User: The target is a PAS domain-containing protein from the Patescibacteria group: MAEDTHHEHLIKELTQLLEPVLTGSPQAVYLYLDDTHKACNQKFADLIGYTSPEEWVANENPIDDVDEEDQERTVKAYMNASTNLKASEEKINLVKKDGEKISVEVIFVPLSYRNEIFVLHFIERR

The starting nanobody is: DVQLQESGGGSVQAGGSLTLSCTASGLPPGSELMGWYRQAPGKERELIATITKKGVAVYKDSVQGRFIITRDNTGDNTKSTVTLQMNRLKPEDTAVYYCNTRYRGSSRQTWGQGTRVTVSS

Predicted structure:
């Protein structure tokens, strides 16, 4: 409970600080701390067929948004970013809410904030 | 509190196999990643394999194809067993192997006590 409250506070603070990126980016963007503490812009929600960022945030299994054949590569990119503080790029398929597969390029960008590591994702349809 | 207990270490000749087991209890929500690290004498601890709650495994290149990590989340959301099957062992695999859990996106980790693996040439 204390850890969950801490993460809730952090995601809210960082989302406010990154508001210019979320609203101003021409790309779909999402910010990830853990499966239940994340944020995205409307462009990302639209890209994968959600009505709103809030609807996507309510999905506690975001790995299911990644095509099964690309999940290992996606987790590896996340681990590299969060452990080694290294940005990287992957070409993967996402699965929209309706089941449609779309090809994207994702840039994984780690951020250190208040002793936690967040990963920003910039997504562009290929 | 999270408790991790490793077992299955021992001595084996090069080319042999060993299976390591890690039982975890008291896992808090968000303990998504479990895995194995190892530390050889005089070296830094290094990640060998990790596995998500949903079973997505990632391996260090040097063990890819030789080691297999699996995870069984039994009956209780707070308990898991993670197994590392190590095949075609080489003397350079000699190390203390540590079980680990980690919150996604957090620097917070929990470590087991370690289990020694010795591979003789």
């Amino acid at each position: 409970m204390a850890e969950d409250t801490h993460h809730e506070h952090l995601i809210k603070e960082l989302t406010q600080l990154l508001e210019p990126v979320l609203t101003g980016s021409p790309q779909a963007v999402y910010l990830y701390l853990d499966d239940t503490h994340k944020a995205c812009n409307q462009k990302f929600a639209d890209l994968i067929g959600y009505t709103s960022p809030e609807e996507w945030v309510a999905n506690e299994n975001p790995i299911d948004d990644v095509d099964e054949e690309d999940q290992e590569r996606t987790v590896k990119a996340y681990m590299n970013a969060s452990t080694n503080l290294k940005a990287s790029e992957e070409k993967i398929n996402l699965v929209k809410k309706d089941g449609e597969k779309i090809s994207v390029e994702v840039i994984f960008v780690p951020l250190s904030y208040r002793n936690e590591i967040f990963v920003l994702h910039f997504i562009e349809r290929r | 509190d999270v408790q991790l207990q490793e077992s299955g270490g021992g001595s084996v000749q090069a080319g042999g196999s060993l299976t390591l087991s890690c039982t975890a209890s008291g896992l808090p929500p968000g303990s998504e990643l479990m895995g194995w690290y190892r530390q050889a004498p005089g070296k830094e601890r290094e990640l060998i394999a990790t596995i998500t709650k949903k079973g997505v495994a990632v391996y260090k290149d040097s063990v890819q194809g030789r080691f297999i990590i699996t995870r069984d989340n039994t009956g209780d959301n707070t308990k898991s067993t993670v197994t590392l099957q190590m095949n075609r062992l080489k003397p350079e695999d000699t190390a203390v192997y540590y079980c680990n859990t980690r919150y996604r996106g957090s620097s917070r980790q929990t470590w087991g006590q370690g289990t020694r693996v010795t591979v003789s040439s």

Where does it sit?

Advisor: It covers a helical face of the target, including V75, Y78 and M79, and reaches neighbouring strands around Y32 and E116. Acidic target residues such as E3, D35 and D64 border the site. Numbering runs sequentially along each chain, without an antibody scheme. All structures and binding verdicts here come from computation, not experiment.

User: What do V58L and Y59F do in the binder's CDR2?

Advisor: This candidate ranks worse than the start. V58 rests against target V75 and K76, while Y59 only grazes K76. The variant has no reliable predicted placement, so neither edit can be singled out, and both are dropped.

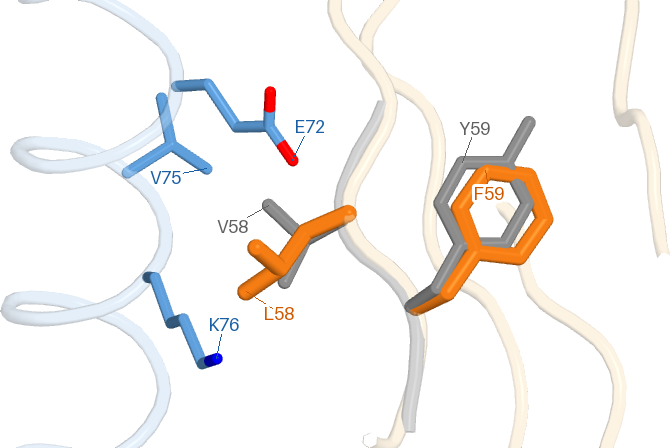
V58L and Y59F, overlaid on the earlier pose near target E72, V75 and K76, with old side chains gray, new ones orange and target residues blue. Throughout, dashed lines are the polar contacts of just the one model drawn; the text follows the consensus of the predictions, so the two can differ.

User: And P29K in CDR1, together with K54R in CDR2?

Advisor: The pair is predicted to improve binding and becomes the current lead. P29 has no consistent partner, whereas K29 reaches target T36. R54 keeps the lysine's contact with target I63 and its salt bridge to D64, and adds N61. Binder K53 also engages target D35 and E60, although binder D61 loses its salt bridge to K76. Positive side chains plausibly suit this acidic rim, but the credit cannot be divided.

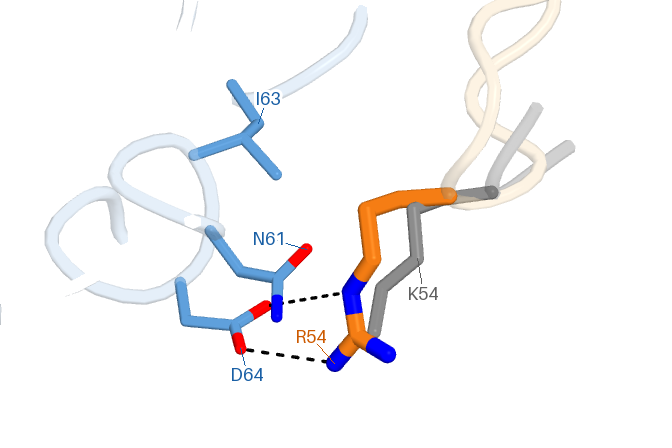
K54R beside target N61, I63 and D64.

User: What about T50F with V56L, both in CDR2?

Advisor: The candidate ranks far worse than the current lead. T50 lies against target M79, and V56 against Q71, E72 and V75. Larger side chains may crowd this helix, but the variant's placement is too uncertain to confirm that.

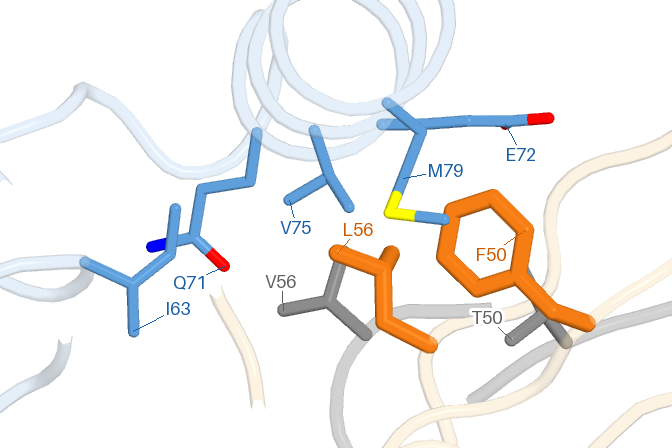
V56L and T50F with target I63, Q71, E72, V75 and M79.

User: How does R104L in CDR3 fare?

Advisor: Predicted affinity increases, and the edit is carried forward. In the preceding lead, the arginine leans on target D34. Leucine instead settles against Y32 and Y78, while its backbone hydrogen-bonds to S82. These aromatic rings seem to favor a nonpolar neighbour, enough to outweigh binder K53 losing its contacts with target D35 and E60.

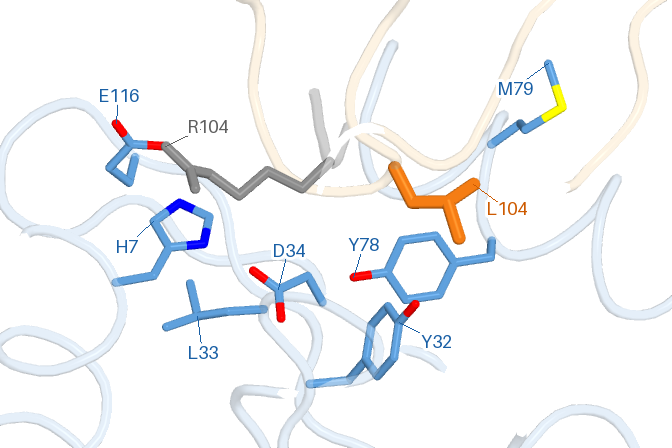
R104L among target residues including Y32, D34 and Y78.

User: What happens with T50Q?

Advisor: It gives a poorer predicted binder. Threonine sits against target M79, but glutamine only brushes M79 and T83, and the nanobody adopts a different pose. A longer polar side chain may fit less neatly beside the methionine, so T50 stays.

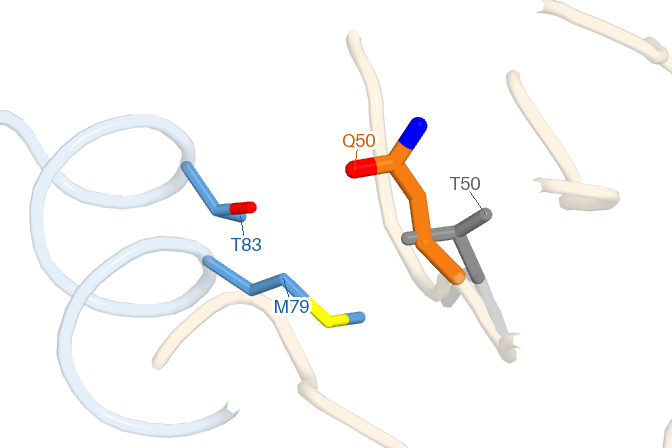
T50Q near target M79 and T83, with the old binder overlaid on the new pose.

User: And K29V?

Advisor: This ranks worse than the current lead. K29 only skims target D4 in the lead's model, and valine finds no lasting partner. Such a faint contact explains little, though losing a positive charge near an acidic surface may matter.

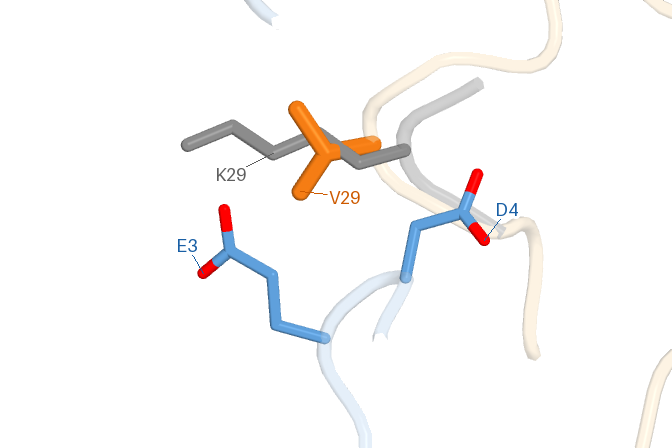
K29V near target E3 and D4.

User: What does G105S do in CDR3?

Advisor: It brings a large predicted gain and joins the current lead. Glycine offers a backbone-to-backbone hydrogen bond with target I117. Serine keeps that bond, adds hydrogen bonds to target H7, E116 and the L33 backbone, and nestles against target L33, Y78 and F118. Its small side chain appears to fill unused space while placing a hydroxyl among polar partners.

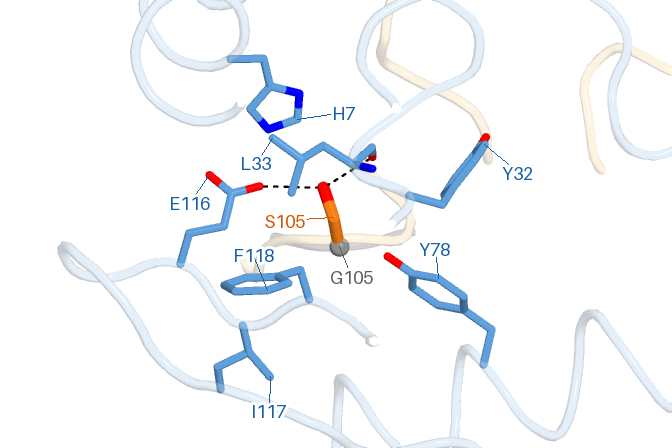
G105S surrounded by target H7, Y32, L33, Y78, E116, I117 and F118.

User: How about P28N in CDR1?

Advisor: Predicted affinity is essentially unchanged, so P28 stays. Proline has no regular contact, while asparagine touches target E3 and D4 and hydrogen-bonds to D34. Binder S31 also gains contacts, and binder E32 is no longer close to the like-charged target D35. However, binder D61 loses its bridge to target K76, and binder S105 its bond to H7. The gains and losses may simply cancel.

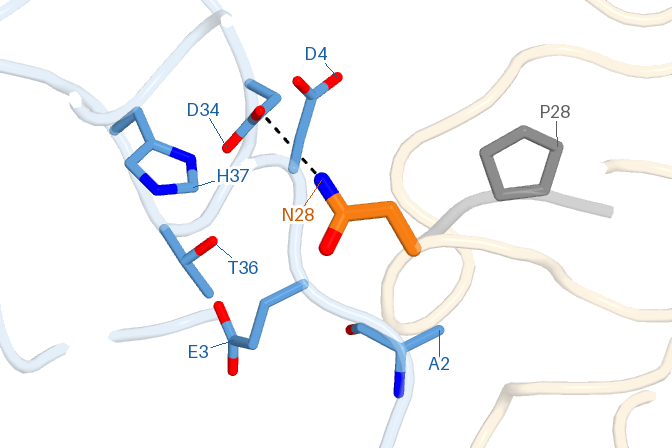
P28N near target residues including E3, D4 and D34.

User: What is the result of S107G in CDR3?

Advisor: The candidate ranks far worse. Neither serine nor glycine consistently touches the target, so direct contacts don't explain it. Elsewhere, binder L104 loses its backbone bond to target S82, and K29 loses the salt bridge it makes to target E60 in the current lead. Glycine may loosen the loop, though that is only an inference.

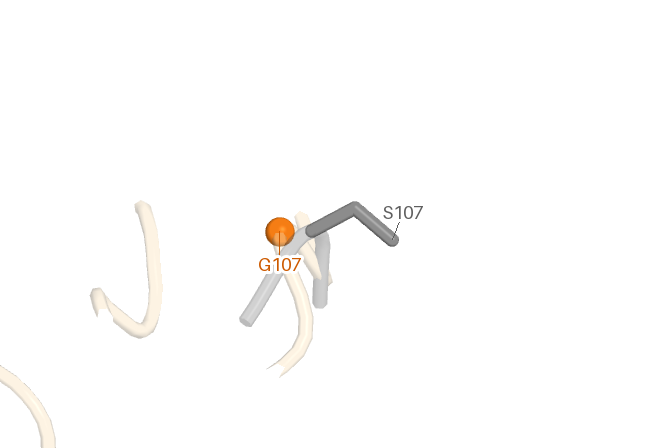
S107G, with no target residue close enough to be drawn.

User: And V58T?

Advisor: Predicted affinity decreases sharply. Threonine keeps valine's contacts with target V75 and K76 and adds E72, but binder S105 loses its bond to target H7 and its backbone pairing with I117. Replacing a methyl with a hydroxyl may be unfavorable beside V75, although the distant changes have no obvious explanation.

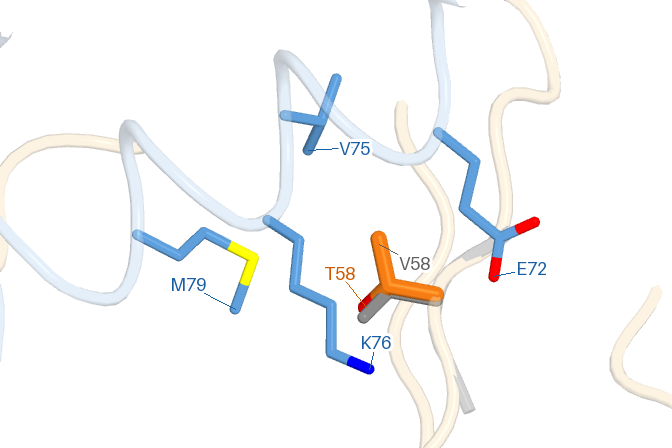
V58T against target E72, V75, K76 and M79.

User: What if A57T in CDR2 is combined with S107G?

Advisor: That is a much poorer predicted binder than the current lead. Position 57 only grazes target E72 with either residue, and position 107 still has no partner. Binder D61 and S105 lose their links to target K76 and H7, respectively. Since S107G alone causes a large predicted loss, this says little about A57T.

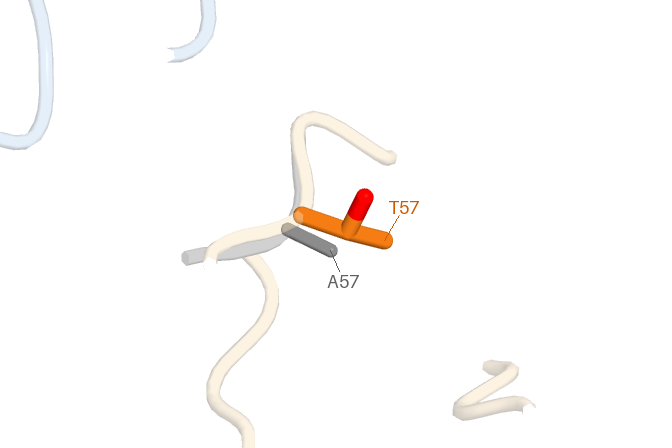
A57T, with no target residue near enough to be drawn.

User: How does L104Q compare?

Advisor: It is predicted to impair binding severely. Glutamine still lies against target Y32 and Y78 and adds a hydrogen bond to Y32, but the backbone bond to S82 disappears. Binder Y103 and S105 also lose their links to target H7. A polar amide seems a poor substitute for leucine beside these rings, even with a bonding partner.

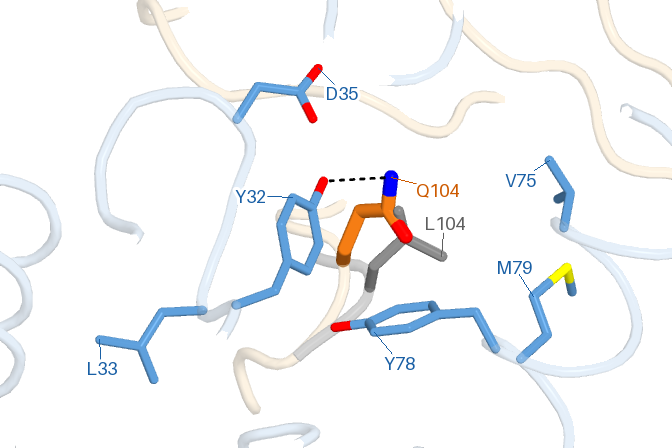
L104Q among target residues including Y32, Y78 and M79.

User: What about Y103L, next door?

Advisor: The result is a large predicted loss. Tyrosine spans target E3 and H7, whereas leucine reaches only E3. Binder S105 also loses its hydrogen bonds to target H7 and the L33 backbone, and a new salt bridge from binder K53 to target D35 does not compensate. The broad ring may help seat CDR3 against this helix.

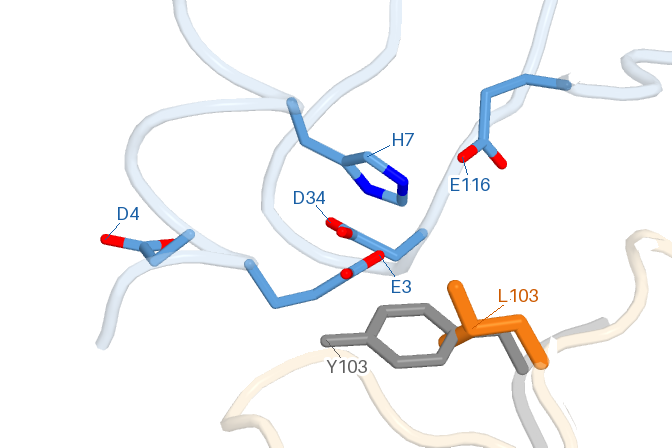
Y103L near target E3, D4, H7, D34 and E116.

User: And K29Y together with A57N?

Advisor: This candidate ranks far worse. Tyrosine gives up the lysine's salt bridge to target E60, instead hydrogen-bonding to the backbone at E3, D4 and H7 and touching D34 and H37. Position 57 remains marginal beside target E72. Meanwhile, binder S105 loses its links to target H7 and L33. The new CDR1 contacts may come at CDR3's expense, but neither edit is tested alone.

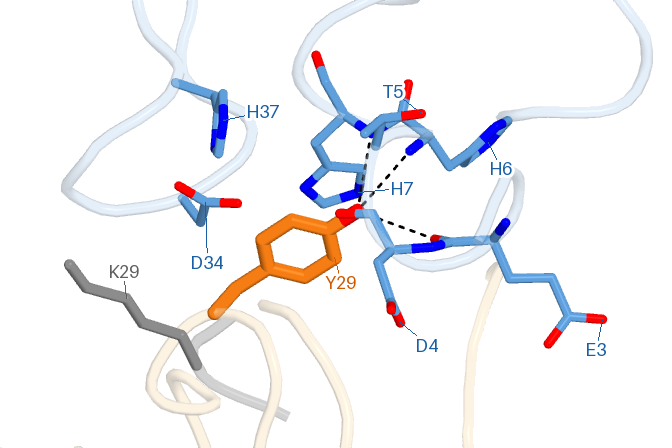
K29Y among target residues including E3, D4, H7, D34 and H37.

User: What does L104K do?

Advisor: Predicted affinity decreases steeply. Like glutamine, lysine keeps the contacts with target Y32 and Y78 and hydrogen-bonds to Y32, but lacks leucine's backbone bond to S82. Binder S105 also loses touch with target Y78. With arginine, glutamine and lysine all ranking below leucine, the likely preference here is for a nonpolar side chain.

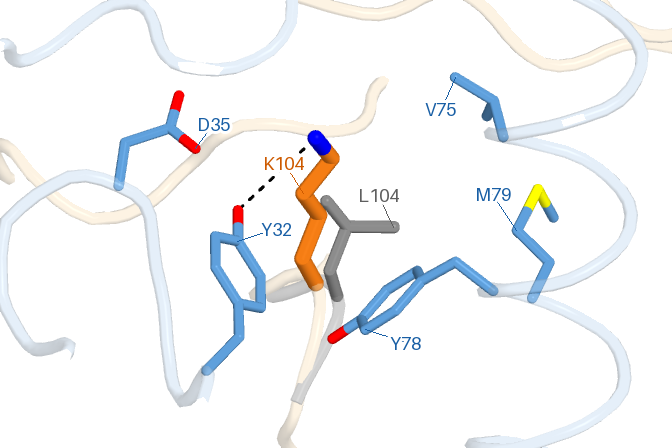
L104K beside target Y32, D35, V75, Y78 and M79.

User: And V56S?

Advisor: It ranks far worse than the current lead. Valine fits against target Q71, E72 and V75, while the serine variant cannot be placed with confidence. Serine may offer too little nonpolar surface, but no dependable contacts are available to check that.

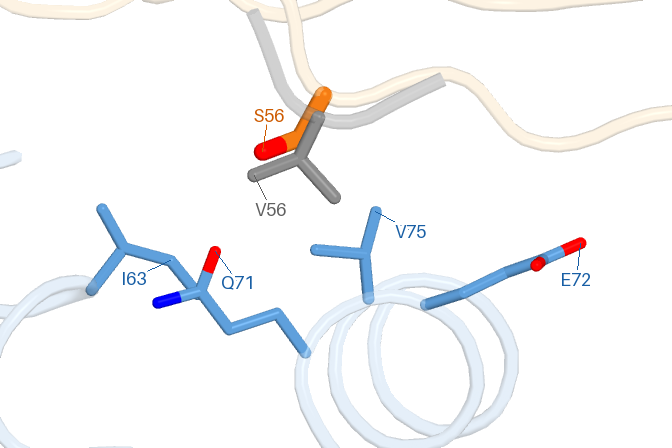
V56S with target I63, Q71, E72 and V75.

User: Which design comes out best overall?

Advisor: The one carrying P29K, K54R, R104L and G105S. It is a far better predicted binder than the start, and its interface is modelled with confidence.

Its sequence is: DVQLQESGGGSVQAGGSLTLSCTASGLPKGSELMGWYRQAPGKERELIATITKRGVAVYKDSVQGRFIITRDNTGDNTKSTVTLQMNRLKPEDTAVYYCNTRYLSSSRQTWGQGTRVTVSS

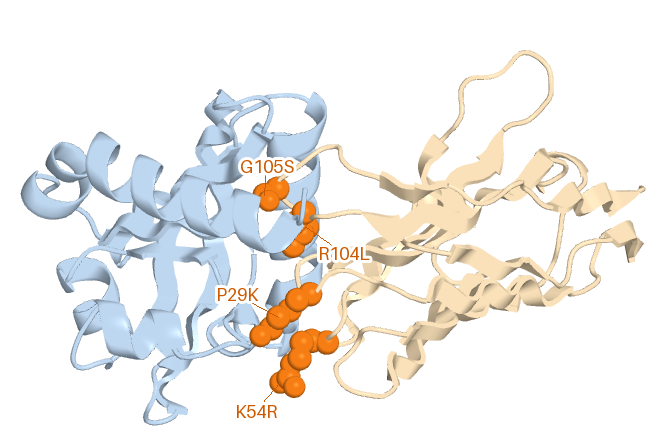
The final complex, with the target pale blue, the binder pale orange and side chains that differ from the start shown as orange spheres.

User: So what does this target want from a binder?

Advisor: The predictions favor a closely fitted CDR3. Binder position 103 does best with an aromatic ring across target E3 and H7, and 104 with leucine against Y32 and Y78. At 105, a small hydroxyl-bearing side chain reaches target H7, E116 and the L33 backbone while preserving the backbone pairing with I117.

Along the target helix bearing V75 and M79, the predictions favor compact, branched side chains: binder T50, V56 and V58. At the acidic rim, they favor positive residues, with binder K29 near target E60 and R54 near D64, though R54 is never tested alone.

They disfavor polar replacements at binder positions 56, 58 and 104, longer side chains at 50, and glycine at 107. Extra contacts are also no guarantee of a predicted gain, especially when binder S105 loses its hydrogen bonds along the way.